# Study Guide: Reading Substitutions in a Minibinder Against Hypp759

The target is the Hypp759 protein from Branchiostoma; its sequence here may be one domain of it.

Target sequence: MCVLKKNNFDSVLKVEIVDSRGQTVRCRKSLLYGQSEFFREKFAKQAIQTEEKTVVTLGEGIRAEDLRSLLEMLKKGRVSSDISKVFRVASVAKKLRFQTALALCRERVLLELGENNCASIARTAHLLNLPDLENAALEFAPNNVNWK

Starting binder, the first template: MSSRRVYSVVRILKESEDSVTVQLSGDGEEPVEVRVRRDASLREIREELRRRLGPSVGDREVRRGAVRVKIRLERAARARQ

Every structure and every outcome below is computed; none is measured in a laboratory.

## Step 1: Leu42Tyr with Arg46Tyr

Problem: Both residues sit on the binder's helix 1. Leu42 packs against target Ala136, Glu139 and Phe140, and its backbone hydrogen-bonds to Glu139. The Arg46 side chain hydrogen-bonds to the backbone of target Glu139, Phe140 and Ala141. What happens when both become tyrosine?

Solution: The variant is far inferior by the score, and the template stays. The model no longer places the binder with confidence, so no new contacts can be read. One likely reason is that a bulky ring replaces a compact aliphatic side chain at 42 while arginine's charge disappears at 46. The pair cannot show which change matters more.

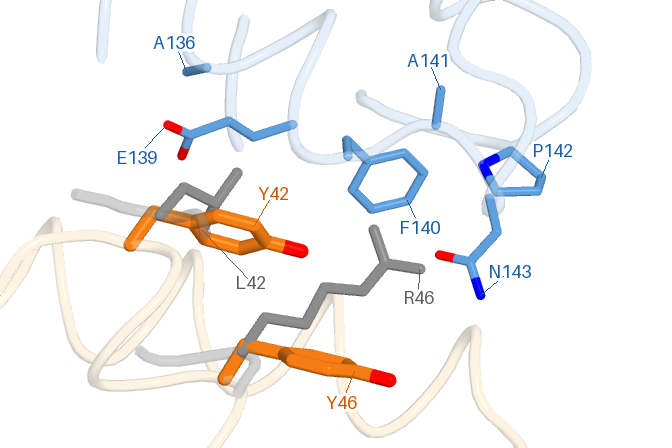
Close-up of Leu42Tyr and Arg46Tyr, with the old side chains gray, the new ones orange and target residues, including Ala136, Glu139, Phe140 and Ala141, blue. Throughout, dashed lines are the polar contacts of just the one model drawn; the text follows the consensus of the predictions, so the two can differ.

## Step 2: Thr21Ile with Arg63Ile

Problem: Thr21, on strand 2, has no steady contact with the target. Arg63, on helix 2, packs against target Glu115, Phe140 and Pro142, forms a salt bridge with Glu115, and hydrogen-bonds through its side chain to the backbone of Phe140. Can isoleucine serve at both positions?

Solution: Predicted affinity decreases sharply, and the substitutions are dropped. No trustworthy placement emerges for either isoleucine. Isoleucine has no charge with which to answer Glu115, which probably contributes, though Thr21Ile changes at the same time.

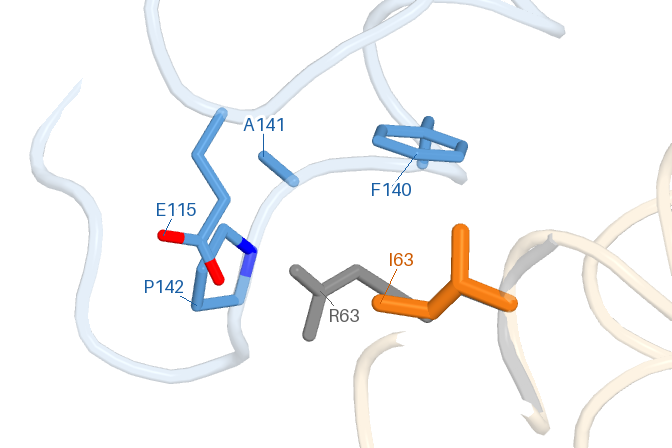
Close-up of Arg63Ile, the variant laid onto the earlier design's pose, with target Glu115, Phe140, Ala141 and Pro142.

## Step 3: Arg46Gly with Val67Ile

Problem: Arg46 again offers its side-chain hydrogen bonds to the backbone of target Glu139, Phe140 and Ala141. Val67, on helix 2, packs against target Leu110 and Phe140. One substitution removes a side chain; the other enlarges one slightly. How does the pair fare?

Solution: By the score it is far inferior, so the template is unchanged. The predicted complex is again too uncertain to yield contacts. Glycine has no side chain to replace arginine's hydrogen bonds, a plausible source of the loss, but the part played by Val67Ile remains unseparated.

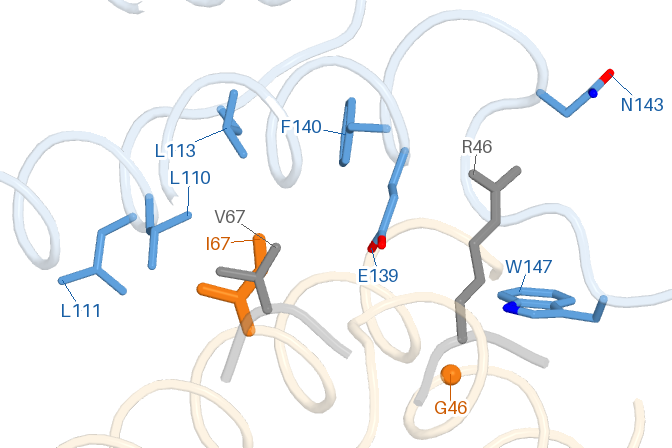
Close-up of Val67Ile and Arg46Gly, with target residues including Leu110, Glu139 and Phe140.

## Step 4: Glu74Gln with Arg78Tyr

Problem: On helix 2, Glu74 packs against target Arg106 and forms a salt bridge with it. Further along, Arg78 packs against target Ala103 and pairs with Glu107 in another salt bridge. What follows if both charges are removed?

Solution: The score hardly moves. The variant is level with the template and is not carried forward. Gln74 has only a marginal contact with target Leu110, while Tyr78 packs against Thr100 and hydrogen-bonds to it. Perhaps these new contacts at Thr100 offset the two lost salt bridges.

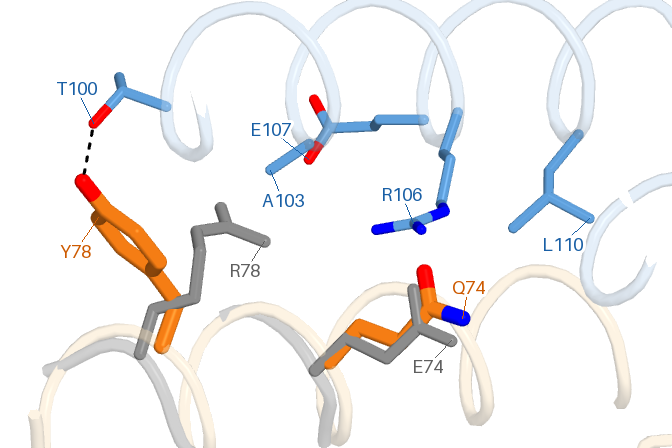
Close-up of Arg78Tyr and Glu74Gln, with target Thr100, Ala103, Arg106, Glu107 and Leu110.

## Step 5: Glu74Gln with Ala76Leu

Problem: Glu74Gln returns, still replacing the residue that packs against and pairs with target Arg106. Its partner is now Ala76Leu, also on helix 2, where alanine has no steady target contact. Does this combination differ from the last?

Solution: Yes: it is superior by the score and becomes the new template. Gln74 again only grazes target Leu110, and Leu76 gains no steady contact. The contacts therefore do not explain the gain, and the pair does not reveal which substitution supplies it.

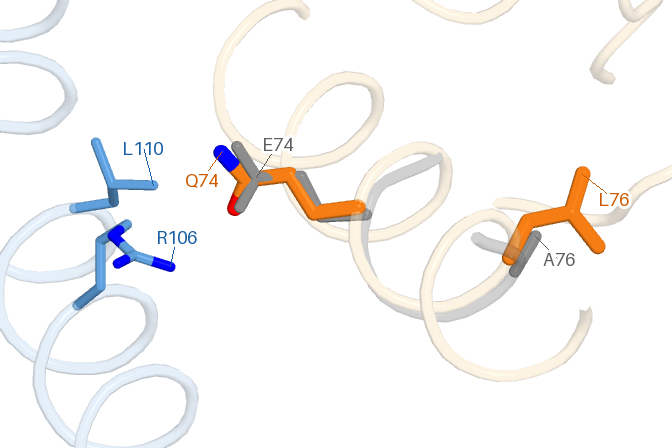
Close-up of Glu74Gln and Ala76Leu, with target Arg106 and Leu110.

## Step 6: Arg46Tyr with Gln74Met

Problem: In the current template, the Arg46 side chain hydrogen-bonds to the backbone of target Glu139 and Phe140, and Gln74 makes slight contact with Leu110. Tyrosine goes in at 46 and methionine at 74. What is the net effect?

Solution: Predicted affinity decreases greatly, and the template stays. Met74 does pack against target Leu110, but Tyr46 has no steady target contact at all. The losses at 46 probably outweigh the added greasy contact at 74.

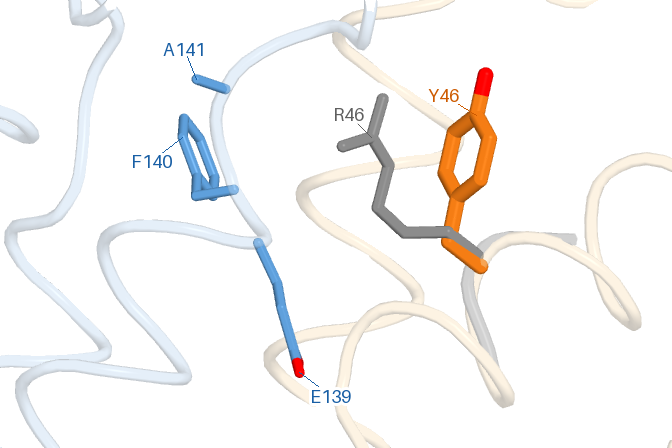
Close-up of Arg46Tyr, with target Glu139, Phe140 and Ala141.

## Step 7: Arg46Met with Arg75Tyr

Problem: Arg46 holds the backbone of target Glu139 and Phe140 through side-chain hydrogen bonds. Arg75, on helix 2, packs against target Glu107 and forms a salt bridge with it. Can the interface manage without either arginine?

Solution: The answer is a far inferior score, and neither substitution is kept. The binder's placement becomes unreliable. Both replacements are uncharged, and methionine cannot supply arginine's side-chain hydrogen bonds, which fits the result without dividing the blame.

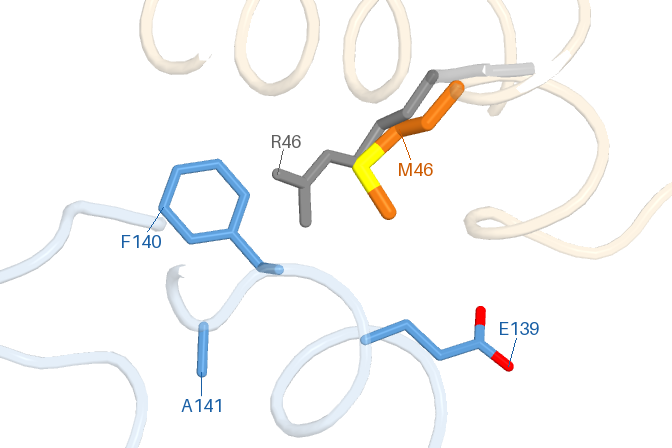
Close-up of Arg46Met, with target Glu139, Phe140 and Ala141.

## Step 8: Arg68Gln with Gln74His

Problem: Arg68, on helix 2, packs against target Leu111. Gln74 only skims Leu110. What do glutamine at 68 and histidine at 74 do to the interface?

Solution: They leave it far inferior by the score, so the template holds. His74 packs against target Glu107 and Leu110, yet Gln68 has no steady contact. Elsewhere, Arg46 loses its hydrogen bond to the backbone of Phe140, Val67 its packing on Leu110, and Arg78 its packing on Ala103. The gain at 74 seems too small to repay these losses.

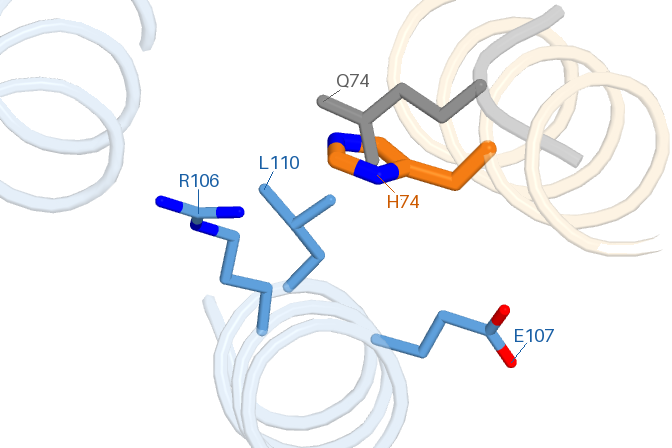
Close-up of Gln74His, with target Arg106, Glu107 and Leu110.

## Step 9: Arg63Gln with Ile71Val

Problem: Arg63 packs against target Glu115 and Phe140, forms a salt bridge with Glu115 and hydrogen-bonds to the backbone of Phe140. Ile71, on helix 2, packs against target Glu107, Leu110 and Leu111. Glutamine keeps polarity at 63, and valine trims 71. Is that close enough?

Solution: Not by the score, which is far inferior; the template remains. The binder settles in a different pose. Gln63 now hydrogen-bonds to the backbone of target Leu110 and Leu113 and packs against Leu111, while Val71 makes only a faint contact with Leu110. Glutamine is polar but uncharged, so the lost pairing with Glu115 may help explain the shift.

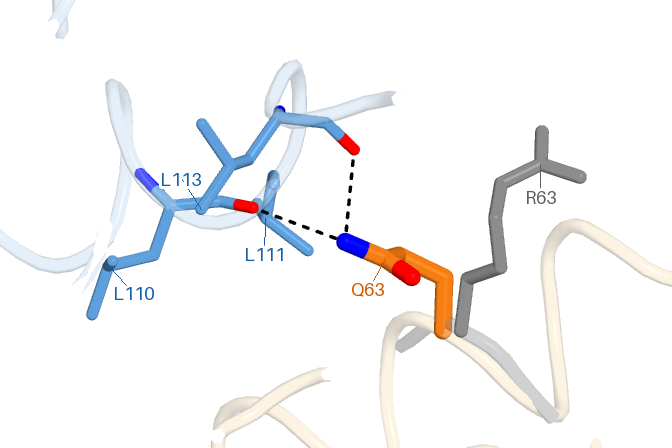
Close-up of Arg63Gln, the old binder laid onto the new pose, with target Leu110, Leu111 and Leu113.

## Step 10: Ser41Thr with Arg43Gln

Problem: Ser41, in a loop, has a marginal contact with target Glu139. Arg43, on helix 1, packs against the same glutamate, and its backbone hydrogen-bonds to it. What happens when threonine and glutamine take their places?

Solution: Predicted affinity decreases by a large margin, and the pair is set aside. The model offers no dependable pose. Losing a positive charge beside negative Glu139 is a reasonable suspect, although Ser41Thr cannot be excluded.

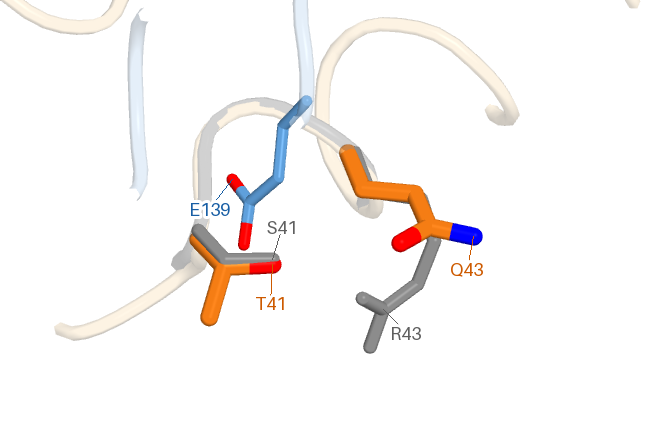
Close-up of Arg43Gln and Ser41Thr, the variant laid onto the earlier design's pose, with target Glu139.

## Step 11: Glu33Val with Val67Trp

Problem: Glu33, on strand 3, has no steady target contact. Val67 packs against target Leu110 and Phe140. Could a much larger aromatic side chain at 67 gain more from this nonpolar surface?

Solution: The prediction says otherwise: the variant is far inferior by the score, and the template is retained. No confident arrangement of the complex survives. Tryptophan is much bulkier than valine and may simply not fit, with the caveat that Glu33Val is made alongside it.

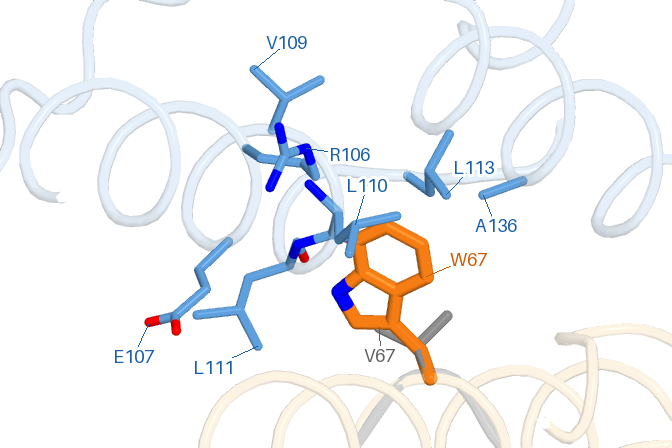
Close-up of Val67Trp, the variant laid onto the earlier design's pose, with target residues including Leu110, Leu111 and Leu113.

## Step 12: Gln74Trp with Arg75Asn

Problem: Gln74 lightly touches target Leu110, and its neighbor Arg75 packs against and forms a salt bridge with Glu107. How does the interface respond to tryptophan at 74 and asparagine at 75?

Solution: It fares far worse, inferior by a wide margin, and the template does not change. The pose can no longer be trusted. Asparagine carries no charge to pair with Glu107, which may contribute, but the bulky Trp74 is an equally open possibility.

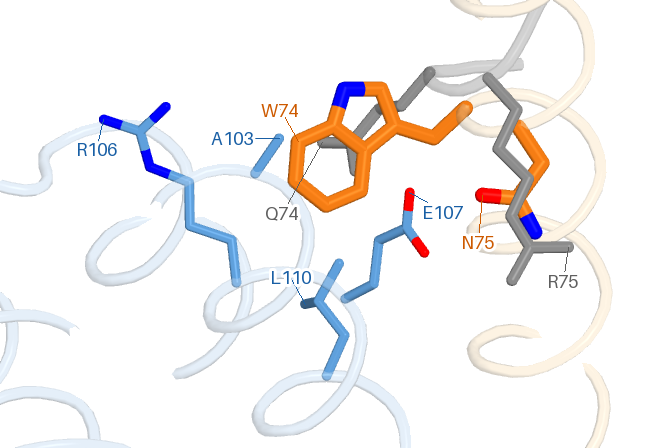
Close-up of Gln74Trp and Arg75Asn, with target Ala103, Arg106, Glu107 and Leu110.

## Step 13: Arg43Lys with Arg78Met

Problem: Arg43 packs against target Glu139 and hydrogen-bonds to it through its backbone. Arg78 packs against Ala103 and forms a salt bridge with Glu107. Lysine preserves the charge at 43; methionine removes it at 78. Where does the score go?

Solution: It falls: the variant is inferior, though less drastically than many others, and is not adopted. Lys43 keeps both of the contacts listed for arginine. Met78 packs against target Thr100 and Ala103 but has no salt bridge, and Arg75 loses its packing on Glu107. The added packing at 78 may be too modest to compensate.

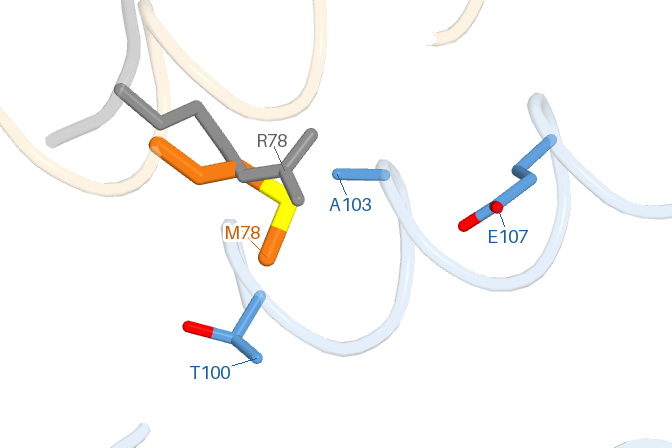
Close-up of Arg78Met, with target Thr100, Ala103 and Glu107.

## Step 14: Glu47Arg with Arg78Phe

Problem: Glu47, on helix 1, has no steady target contact. Arg78 still packs against target Ala103 and pairs with Glu107. What if 47 switches charge and 78 becomes aromatic?

Solution: Predicted affinity increases, and this variant becomes the template. Phe78 packs against target Gln99, Thr100 and Ala103, while Arg47 stays out of steady contact. Arg75's packing on Glu107 is lost here too. The broad aromatic ring probably helps by covering more of the target, but Glu47Arg may share the credit.

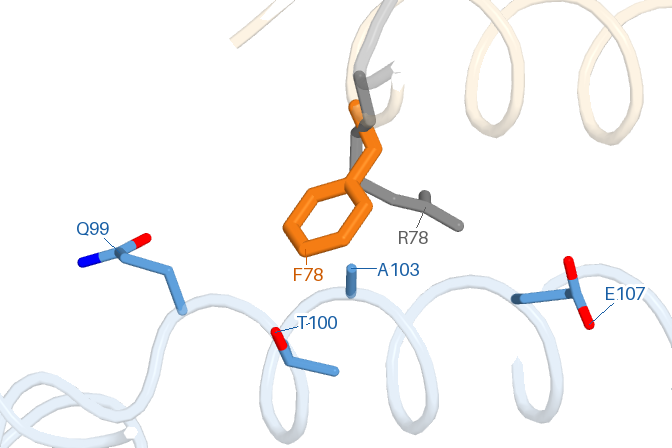
Close-up of Arg78Phe, with target Gln99, Thr100, Ala103 and Glu107.

## Step 15: Leu42Phe with Arg46His

Problem: Leu42 packs against target Ala136, Glu139 and Phe140, with a backbone hydrogen bond to Glu139. In this template the Arg46 side chain hydrogen-bonds to the backbone of Glu139 and Ala141. Do phenylalanine and histidine preserve enough of this?

Solution: The pair is far inferior by the score, and the template stands. No reliable pose remains to show new contacts. Phenylalanine is bulkier than leucine and histidine is shorter than arginine, so either mismatch could contribute.

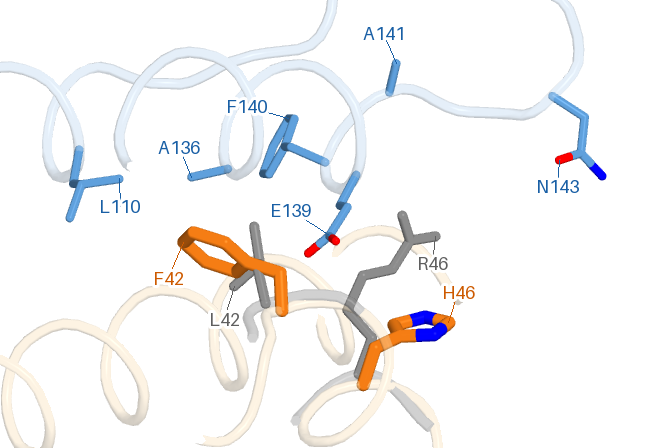
Close-up of Leu42Phe and Arg46His, with target residues including Ala136, Glu139, Phe140 and Ala141.

## Step 16: Gly65Ala with Gln74Asn

Problem: Gly65, on helix 2, has no steady target contact, and Gln74 barely meets Leu110. Can two such small substitutions alter the outcome?

Solution: They can: the variant is superior by the score and is carried forward as the template. Asn74 touches Leu110 as lightly as glutamine did, and Ala65 makes no steady contact. The interface does not account for the gain. Alanine generally favors helices more than glycine does, so a steadier helix 2 is one possibility.

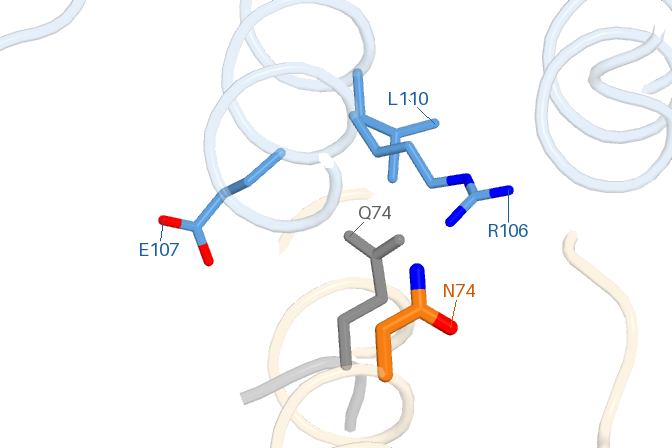
Close-up of Gln74Asn, with target Arg106, Glu107 and Leu110.

## The final design

The best design overall is the template from step 16. It carries Glu47Arg, Gly65Ala, Glu74Asn, Ala76Leu and Arg78Phe, and is far superior to the starting binder by the score, with a confidently predicted interface.

Final binder: MSSRRVYSVVRILKESEDSVTVQLSGDGEEPVEVRVRRDASLREIRRELRRRLGPSVGDREVRRAAVRVKIRLNRLAFARQ

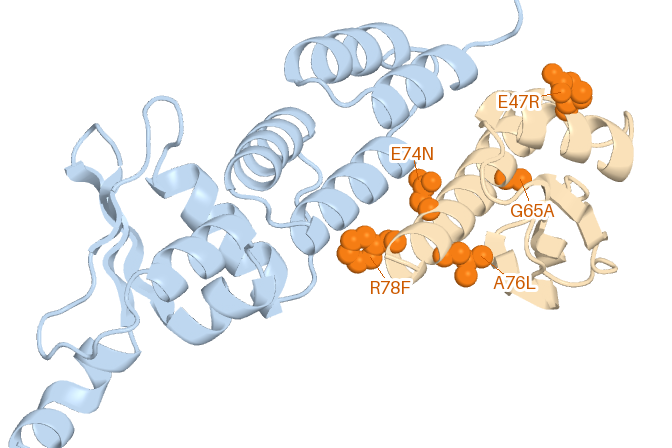
The whole final complex, with the target pale blue, the binder pale orange, and the side chains that differ from the start shown as orange spheres.

## What this target wants from a binder

The predictions favor two helices with distinct duties. On helix 1, they favor leucine at 42 and arginine at 46, beside target Glu139 and Phe140. Tyrosine, glycine, methionine and histidine at 46 all accompany large losses, though always with a second substitution. A positive charge suits position 43, next to Glu139: lysine keeps arginine's contacts there, while the variant with glutamine loses its confident pose.

On helix 2, arginine at 63 answers Glu115 and arginine at 75 answers Glu107; uncharged replacements coincide with large losses. Valine at 67 and isoleucine at 71 fit the nonpolar surface around Leu110. Changing their size is risky, although no step tests either alone.

Position 78 favors a broad aromatic side chain near Gln99, Thr100 and Ala103. Phenylalanine appears in an improved design, tyrosine in a level one and methionine in a weaker one. Position 74 appears to tolerate a small polar residue, while methionine, histidine and tryptophan appear only in inferior variants, each with another change.

The main things to avoid are giving up arginines that face acidic residues or backbone, and forcing bulk into close packing. Finally, substitutions away from the interface deserve attention: positions 47, 65 and 76 all change in improved designs, for reasons the contacts do not settle.